The target is an SDR family NAD(P)-dependent oxidoreductase from Varibaculum.

Target sequence: MSWVLVTGASSGLGLEFCNQLAGRGHNVVMVARRENVLVAEAQRIENYYGVTCEVLPADLATQPGLKAVARRLAAEKRPISLLVNNAGFALAEDFVDGSASQQVRGLNVMVRAVMLLSQTAASRMRRRGRGAILNVSSVASGTAMGTYAAHKTWVEIFSCALVEELRGSGVQVMALKPGTTDTGFFSKITTKIEDVPTIARLTPEYVVEQALNDLARGKVISVPSVIYKVMDFLTWKAPRSLVCRFTGYLQRDRFRV

Starting nanobody, numbered sequentially along the chain: QVQLVESGGGSVQAGGSLRLSCAASGKTYRINAMGWFRQAPGKEREGVAALDLDQDVPYYADSVKGRFTVSLDNAKNTVYLQMNSLKPEDTALYYCAAETQYYNPGSGLYIDIYWGQGTQVTVSA

Structure prediction before any mutation:
């Protein structure tokens, strides 16, 4: 039985990854900040799928948390065959007037942790001649939708660069670009009219299933759903100033309603 | 199931401060976000502040930004709303809410919202 490690494992896509990977027979290392949530979900996954879960509470924004996860990726016993870099969040404030410390946390979780954990994982996987890294980007990659989009653009380009460096080594890297469904708790409570209601809203189940299938097929970039594939294509092919102006306008107005 | 009990409401003059508390009990390990909503007479319930418990990220409505602060005491499973520089327009019934999330194999991810009974805040001119 192989071992997989998932960051941001206590909720959302991360928890879905843990469940679907367990359903495919993998043992799972679950990484997130809140130990009590991890213990409860790990027990439920073990009971239902008959696999082993390892709970690893860590704050990836901190050096100690990052080092703890890197040590686990470097372990010779129960080596990690798949790293899923999924932890992330968006801030609901304008950058210039916002919290510098929260912006640094975002950078550390979505950029620095992805970079350093991928380095450790890739080094060990290349030595074994096999392994995979799945980095969760976003369809916001390539847009002007705040520092979140900047971080997710970094993740996409980084993943592509790592694919080329690892070519021929037996180590696979894929960037996943899900449609953005991550709304804050605040908007979920207010019975808000969705600004993009005509685009099919994707379930976490569908997104993760498509991502794991695309990984098995050797894809470098996974964009679940034809609609998001088209939007992503337009984002990267349209004139940059137009994309930035339009998506910057959308970002500026998100929190006025 | 999750139960929420608010406290700390009351009357205060404009410019004053109040601190609301919301204690969570039950299956608190399922809570992924907590927040505060308010409803003034004749108005719809509106969001005031929220905290994402996984990432420790706060959110504030524009009308309270800079004046209100949301925080969490993990040991007591209690979220606080520190309200400073209160204005008469802040007068409302304040509700605590918790968003829970859990995964049920075979049927998927479930998201539920639990509400407290509310605590009155009155700000006189």
């Amino acid at each position: 039985m192989s071992w997989v490690l998932v960051t941001g494992a206590s909720s959302g896509l991360g928890l879905e990854f843990c469940n679907q990977l367990a359903g495919r027979g993998h043992n799972v290392v679950m990484v997130a900040r809140r130990e009590n949530v991890l213990v409860a979900e790990a027990q439920r996954i073990e009971n239902y799928y008959g696999v082993t879960c390892e709970v690893l509470p860590a704050d990836l924004a901190t050096q100690p948390g990052l080092k703890a996860v890197a040590r686990r990726l470097a372990a010779e016993k129960r080596p990690i065959s798949l790293l899923v870099n999924n932890a992330g969040f968006a801030l609901a404030e304008d950058f210039v007037d916002g919290s510098a410390s929260q912006q640094v946390r975002g950078l550390n979780v979505m950029v620095r942790a992805v970079m350093l954990l991928s380095q450790t994982a890739a080094s060990r996987m290349r030595r074994r001649g096999r392994g995979a890294i799945l980095n969760v980007s976003s369809v916001a990659s390539g847009t002007a939708m705040g520092t979140y989009a900047a971080h997710k653009t970094w993740v996409e380009i980084f993943s592509c660069a790592l694919v080329e460096e690892l070519r021929g080594s037996g180590v696979q890297v894929m960037a996943l670009k899900p449609g953005t469904t991550d709304t804050g708790f605040f908007s979920k409570i207010t019975t808000k009219i969705e600004d993009v209601p005509t685009i099919a809203r994707l379930t976490p189940e569908y997104v993760v299933e498509q991502a794991l299938n695309d990984l098995a097929r050797g894809k470098v970039i996974s964009v679940p759903s034809v609609i998001y594939k088209v939007m992503d294509f337009l984002t990267w092919k349209a004139p940059r100033s137009l994309v930035c102006r339009f998506t910057g306008y959308l970002q500026r107005d998100r929190f006025r309603v | 199931q999750v139960q929420l009990v608010e406290s700390g409401g009351g009357s205060v003059q404009a410019g004053g401060s109040l601190r609301l508390s919301c204690a969570a009990s039950g299956k608190t390990y399922r809570i992924n976000a907590m927040g505060w909503f308010r409803q003034a007479p004749g108005k719809e319930r509106e969001g005031v502040a929220a905290l994402d418990l996984d990432q420790d990220v706060p959110y504030y409505a524009d009308s309270v930004k800079g004046r209100f602060t949301v925080s969490l005491d993990n040991a007591k499973n209690t979220v606080y709303l520190q309200m400073n520089s209160l204005k008469p327009e802040d007068t409302a019934l304040y509700y605590c809410a918790a968003e829970t999330q859990y995964y049920n194999p075979g049927s998927g991810l479930y998201i539920d919202i639990y509400w407290g009974q509310g605590t009155q805040v009155t700000v006189s001119a």

Every structure and binding outcome described here is a computational prediction rather than a measurement.

What does I31T, in CDR1, do to the starting design?

Result: The variant ranks about the same, and the mutation is not kept. The binder's Ile31 hydrogen-bonds to the target's Arg34 through its backbone, which threonine does equally well, so the branched hydrophobic side chain seems dispensable. Elsewhere, the binder's Ala97 gains contact with the target's Phe185, while its Tyr103 loses a backbone hydrogen bond to the target's Arg44.

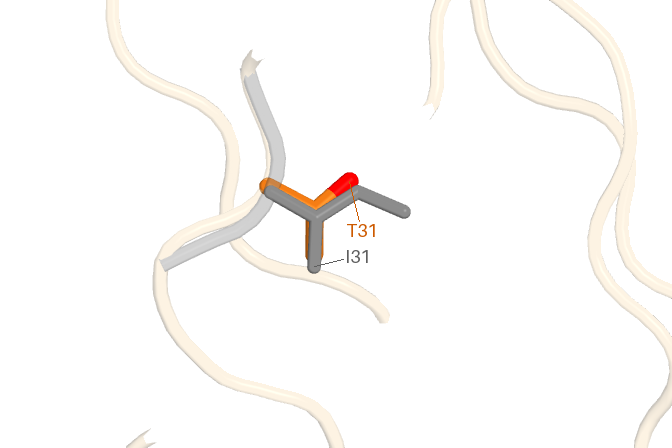
I31T, with no target residue near enough to draw; close-ups show the old side chain in gray, the new one in orange and target residues in blue. Only one of the repeated predictions is pictured each time, with dashes for its possible hydrogen bonds; the text follows the consensus of the predictions, so the two can differ.

How does Y29K fare in the same loop?

Result: Computed binding goes down. The binder's Tyr29 rests against Asn36 and Ala40 on a target helix, and with lysine the complex can no longer be modelled with confidence. A flexible, charged chain may be a poor substitute for a flat ring on this surface, though that is only an inference. The starting design remains the current lead.

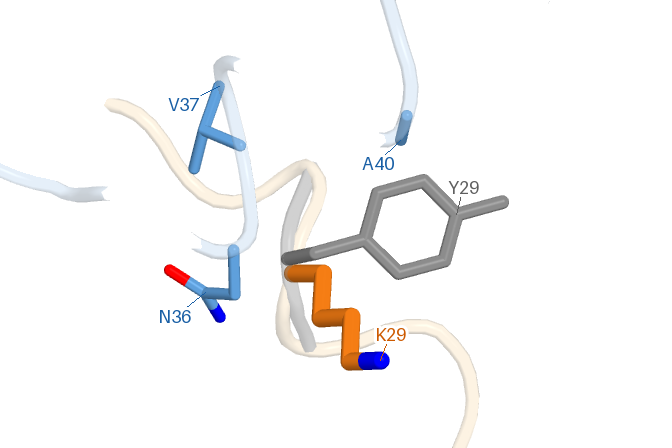
Y29K, shown with the target's Asn36, Val37 and Ala40.

What happens at position 31 with tryptophan, I31W?

Result: This variant ranks lower and is set aside. Where isoleucine makes its backbone hydrogen bond to the target's Arg34, tryptophan yields no reliable binding arrangement. Since threonine is tolerated, size is a plausible cause: the large indole ring may be hard to fit without displacing the loop.

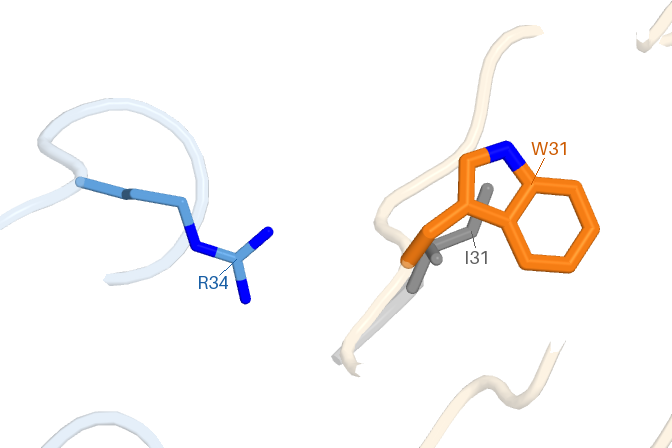
I31W, shown with the target's Arg34.

Moving to CDR3, what is the effect of Y103L?

Result: Computed binding goes up sharply, and the variant becomes the current lead. The binder's Tyr103 lies against the target's Leu15, Glu16 and Asn19, with a hydrogen bond to Glu16 and a backbone hydrogen bond to Arg44. Leucine gives up Glu16, keeps the other three partners, and adds packing against Ile45 and a backbone hydrogen bond to Glu41.

Its neighbors gain too: the binder's Tyr102 now touches the target's Arg44, and its Leu109 meets the target's Gly12 and Leu15. A compact aliphatic side chain probably fits between the target's Leu15 and Ile45 better than a long aromatic one, letting the loop settle against both helices. That fit appears to outweigh the lost hydrogen bond.

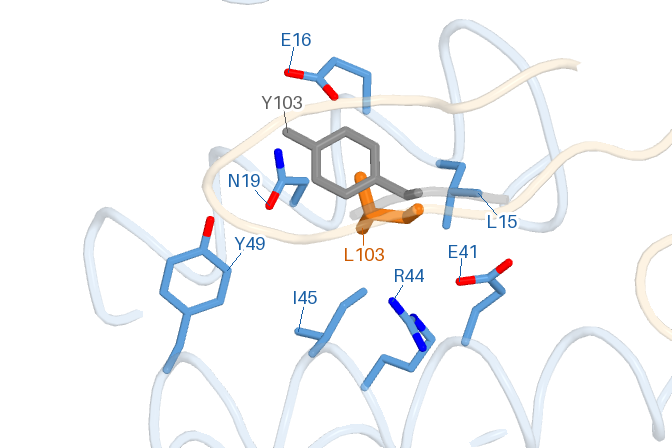
Y103L, shown with the target's Leu15, Glu16, Asn19, Glu41, Arg44, Ile45 and Tyr49.

Further along CDR3, how does I111T compare with the current lead?

Result: It ranks far lower and is dropped. The binder's Ile111 sits against Thr183 and Gly184 in a target loop, whereas threonine holds no consistent contact. The binder's Glu99 also loses the target's Phe186, and its Gln101 loses the target's Ser11. New contacts from the binder's Ala33 and Tyr59, to the target's Phe185 and Phe186 respectively, do not compensate. Isoleucine's nonpolar bulk likely braces CDR3 here, so the same swap that is harmless at position 31 becomes costly.

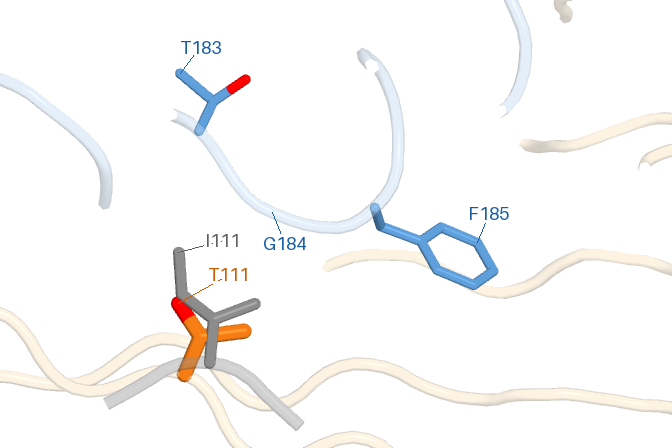
I111T, shown with the target's Thr183, Gly184 and Phe185.

What does V57T do in CDR2?

Result: Computed binding falls steeply, so the current lead stands. The binder's Val57 nestles against the target's Phe89 and Leu91, but the threonine variant gives no trustworthy model of the complex. The two side chains are nearly the same shape, with a hydroxyl replacing a methyl. This points to polarity as the problem, since a hydroxyl pressed onto a greasy patch would shed water without finding a new partner.

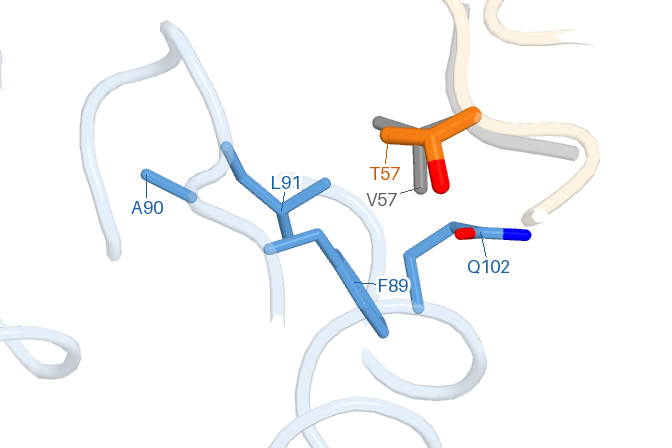
V57T, shown with the target's Phe89, Ala90, Leu91 and Gln102.

Two residues along, where does Y59R rank?

Result: It is about level with the current lead and is not carried forward. The binder's Tyr59 hydrogen-bonds to the backbone of the target's Ala90 and packs against Ala92 and Thr190. Arginine preserves both alanine contacts and trades Thr190 for Phe186 and Ile189. Other binder contacts shift as well, with Ala50 and Asp52 each gaining one and Gln55 and Glu99 each losing one. Both tyrosine and arginine offer a hydrogen-bond donor on a long body that can pack, which may explain the even exchange.

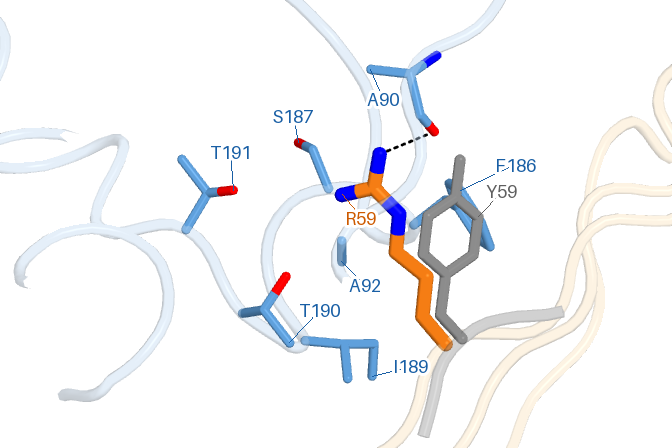
Y59R, shown with the target's Ala90, Ala92, Phe186, Ser187, Ile189, Thr190 and Thr191.

Near the end of CDR3, what comes of I113Q?

Result: Computed binding hardly moves, and isoleucine stays. The binder's Ile113 leans on the target's Phe185, which glutamine only grazes. Meanwhile the binder's Tyr29 picks up the target's Asn36, and its Tyr102 lets go of the target's Arg44. Other binder residues also cover Phe185, perhaps making this particular hydrophobic contact expendable.

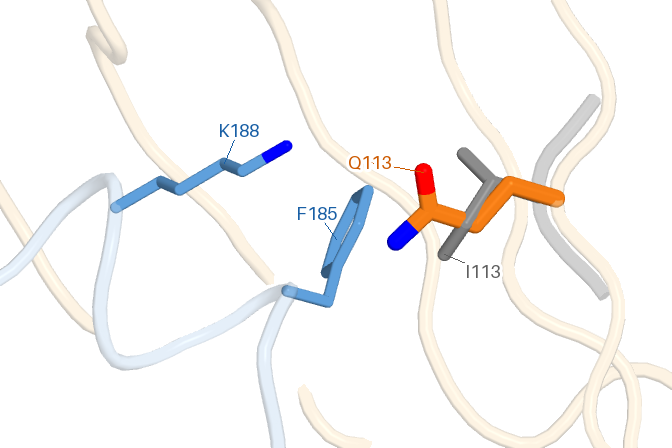
I113Q, shown with the target's Phe185 and Lys188.

How does the middle of CDR3 respond to G106Y?

Result: The variant ranks much lower and is discarded. The binder's Gly106 only brushes the target's Asn19, Tyr48 and Tyr49. Tyrosine packs against Tyr48 but loses the other two, and in CDR2 the binder's Gln55 loses its backbone hydrogen bond to the target's Arg33. The large ring may hold the loop away from the surface, although the contacts alone do not explain so large a drop.

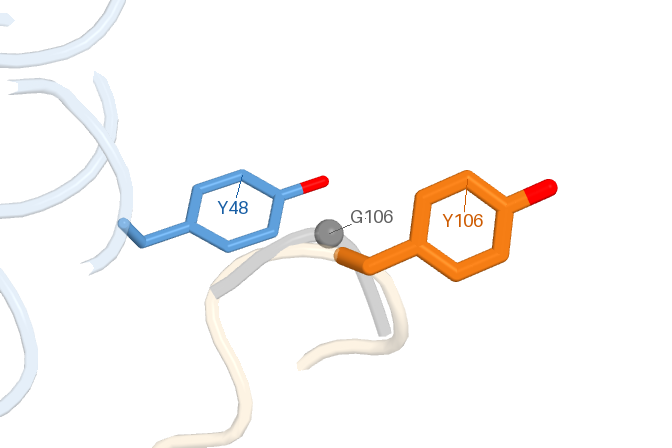
G106Y, shown with the target's Tyr48.

And what about S107K, next door?

Result: Computed binding goes up, making Y103L/S107K the current lead. Both serine and lysine make only glancing contact with the target's Glu205. The binder's Leu109 gains the target's Glu16, while its Gln55 loses a backbone hydrogen bond to the target's Arg105. These changes offer no clear explanation. A positive charge near Glu205 could supply some longer-range attraction, but no salt bridge appears in the model.

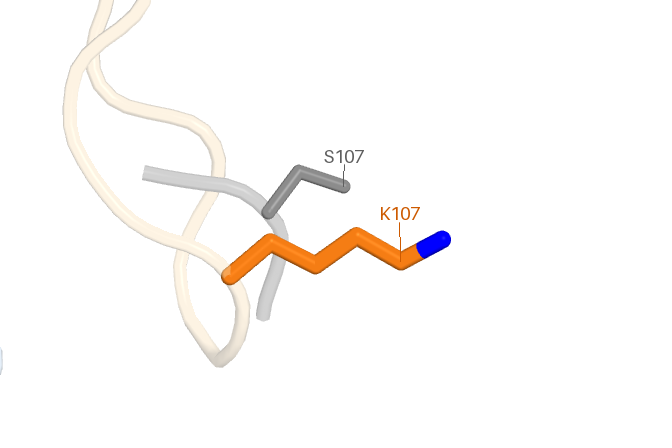
S107K, with no target residue near enough to draw.

Returning to position 106, what does G106P do?

Result: It ranks higher, and Y103L/G106P/S107K takes over as the current lead. In the design just before this mutation, the binder's Gly106 makes backbone hydrogen bonds to the target's Asn19 and Tyr49. Proline keeps the bond to Asn19, loses the one to Tyr49, and sets its ring against Tyr48. The binder's Gln55 regains its bond to the target's Arg105, while its Leu109 and Ile113 lose the target's Glu16 and Phe185, respectively.

Tyrosine also reaches Tyr48, so that contact cannot be the whole story. Proline is small enough to preserve the Asn19 bond, and following the binder's Pro105 it may stiffen the loop in a shape that suits the target.

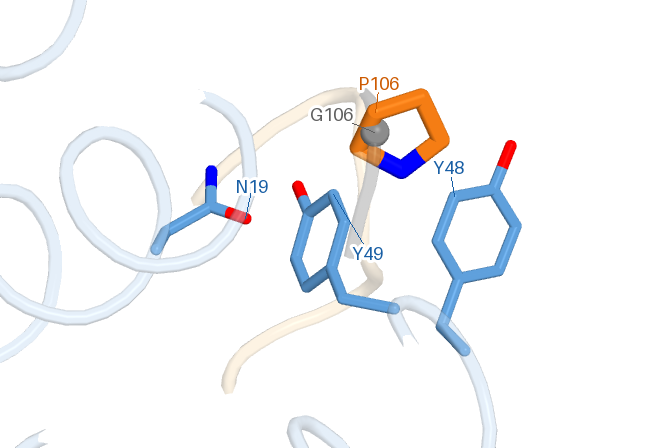
G106P, shown with the target's Asn19, Tyr48 and Tyr49.

What follows from L109Y, also in CDR3?

Result: Computed binding goes down, and leucine is retained. The binder's Leu109 fits against the target's Gly12, Leu15 and Pro204, with a backbone hydrogen bond to Glu205. Tyrosine keeps that packing and adds Glu16, but the hydrogen bond disappears. The longer side chain may push the backbone out of position. As at position 103, leucine seems to suit the surface around the target's Leu15 better than tyrosine.

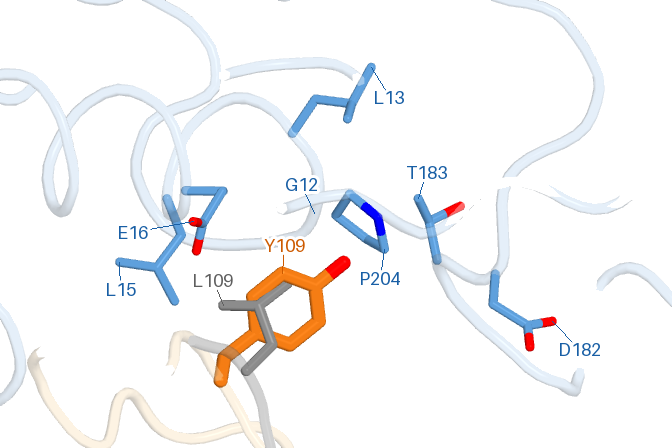
L109Y, shown with the target's Gly12, Leu13, Leu15, Glu16, Asp182, Thr183 and Pro204.

Back in CDR1, how does N32R perform?

Result: The ranking is essentially unchanged, so the mutation is not adopted. The binder's Asn32 hydrogen-bonds to the target's Arg34, whereas arginine just skims Ser11 and Arg34. The binder's Leu53 gains packing against that same target arginine. Either this offsets the loss, or the asparagine's bond contributes little to begin with.

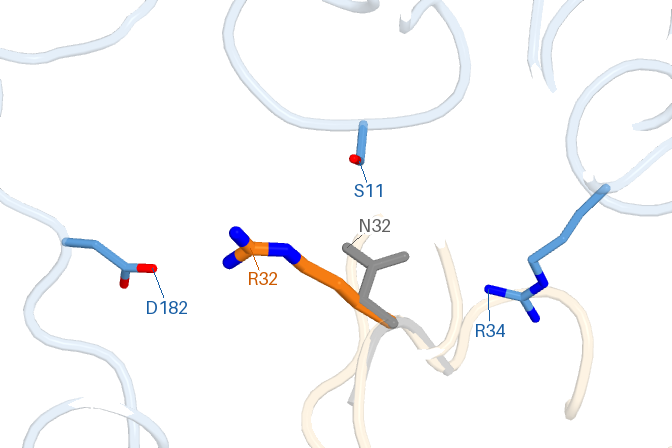
N32R, shown with the target's Ser11, Arg34 and Asp182.

What does isoleucine do at that position, in N32I?

Result: Computed binding stays about where it is, and asparagine remains. Isoleucine likewise trades the hydrogen bond for faint contact with the target's Ser11 and Arg34, and the binder's Gln55 loses its backbone bond to the target's Arg33. With charged and hydrophobic replacements both tolerated, the Asn32 hydrogen bond probably matters little.

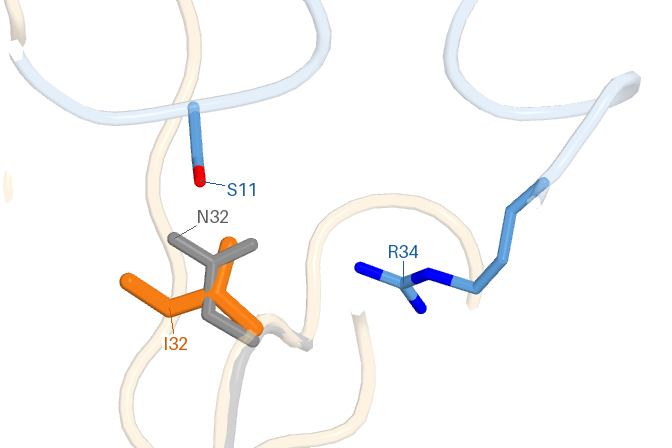
N32I, shown with the target's Ser11 and Arg34.

The best design overall is Y103L/G106P/S107K, which ranks far higher than the start and has a confidently predicted interface.

Final sequence: QVQLVESGGGSVQAGGSLRLSCAASGKTYRINAMGWFRQAPGKEREGVAALDLDQDVPYYADSVKGRFTVSLDNAKNTVYLQMNSLKPEDTALYYCAAETQYLNPPKGLYIDIYWGQGTQVTVSA

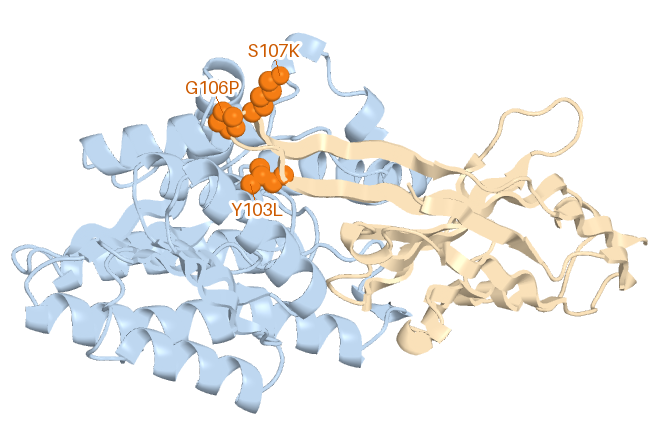
The final complex, with the target in pale blue, the binder in pale orange and side chains that differ from the start as orange spheres.

So what does this target want from a binder? The predictions favor a CDR3 with compact nonpolar side chains: Leu103 between the target's Leu15 and Ile45, Leu109 against its Gly12, Leu15 and Pro204, and Ile111 on its Thr183. They favor proline at binder position 106, beside the target's Asn19 and Tyr48, and lysine at 107, for less certain reasons. Outside CDR3, they favor keeping the binder's Val57 on the target's Phe89 and its Tyr29 on the target's Ala40. The binder's Asp54 salt bridge to the target's Arg34 and its Phe37 packing on the target's Phe185 and Ile189 appear in both the starting and final models, but neither is tested by mutation.

Binder positions 32, 59 and 113 tolerate the substitutions tried. The predictions argue against bulky aromatics at 31, 103, 106 and 109, lysine at 29, and polar threonine at 57 and 111, where the target appears to need a snug hydrophobic partner.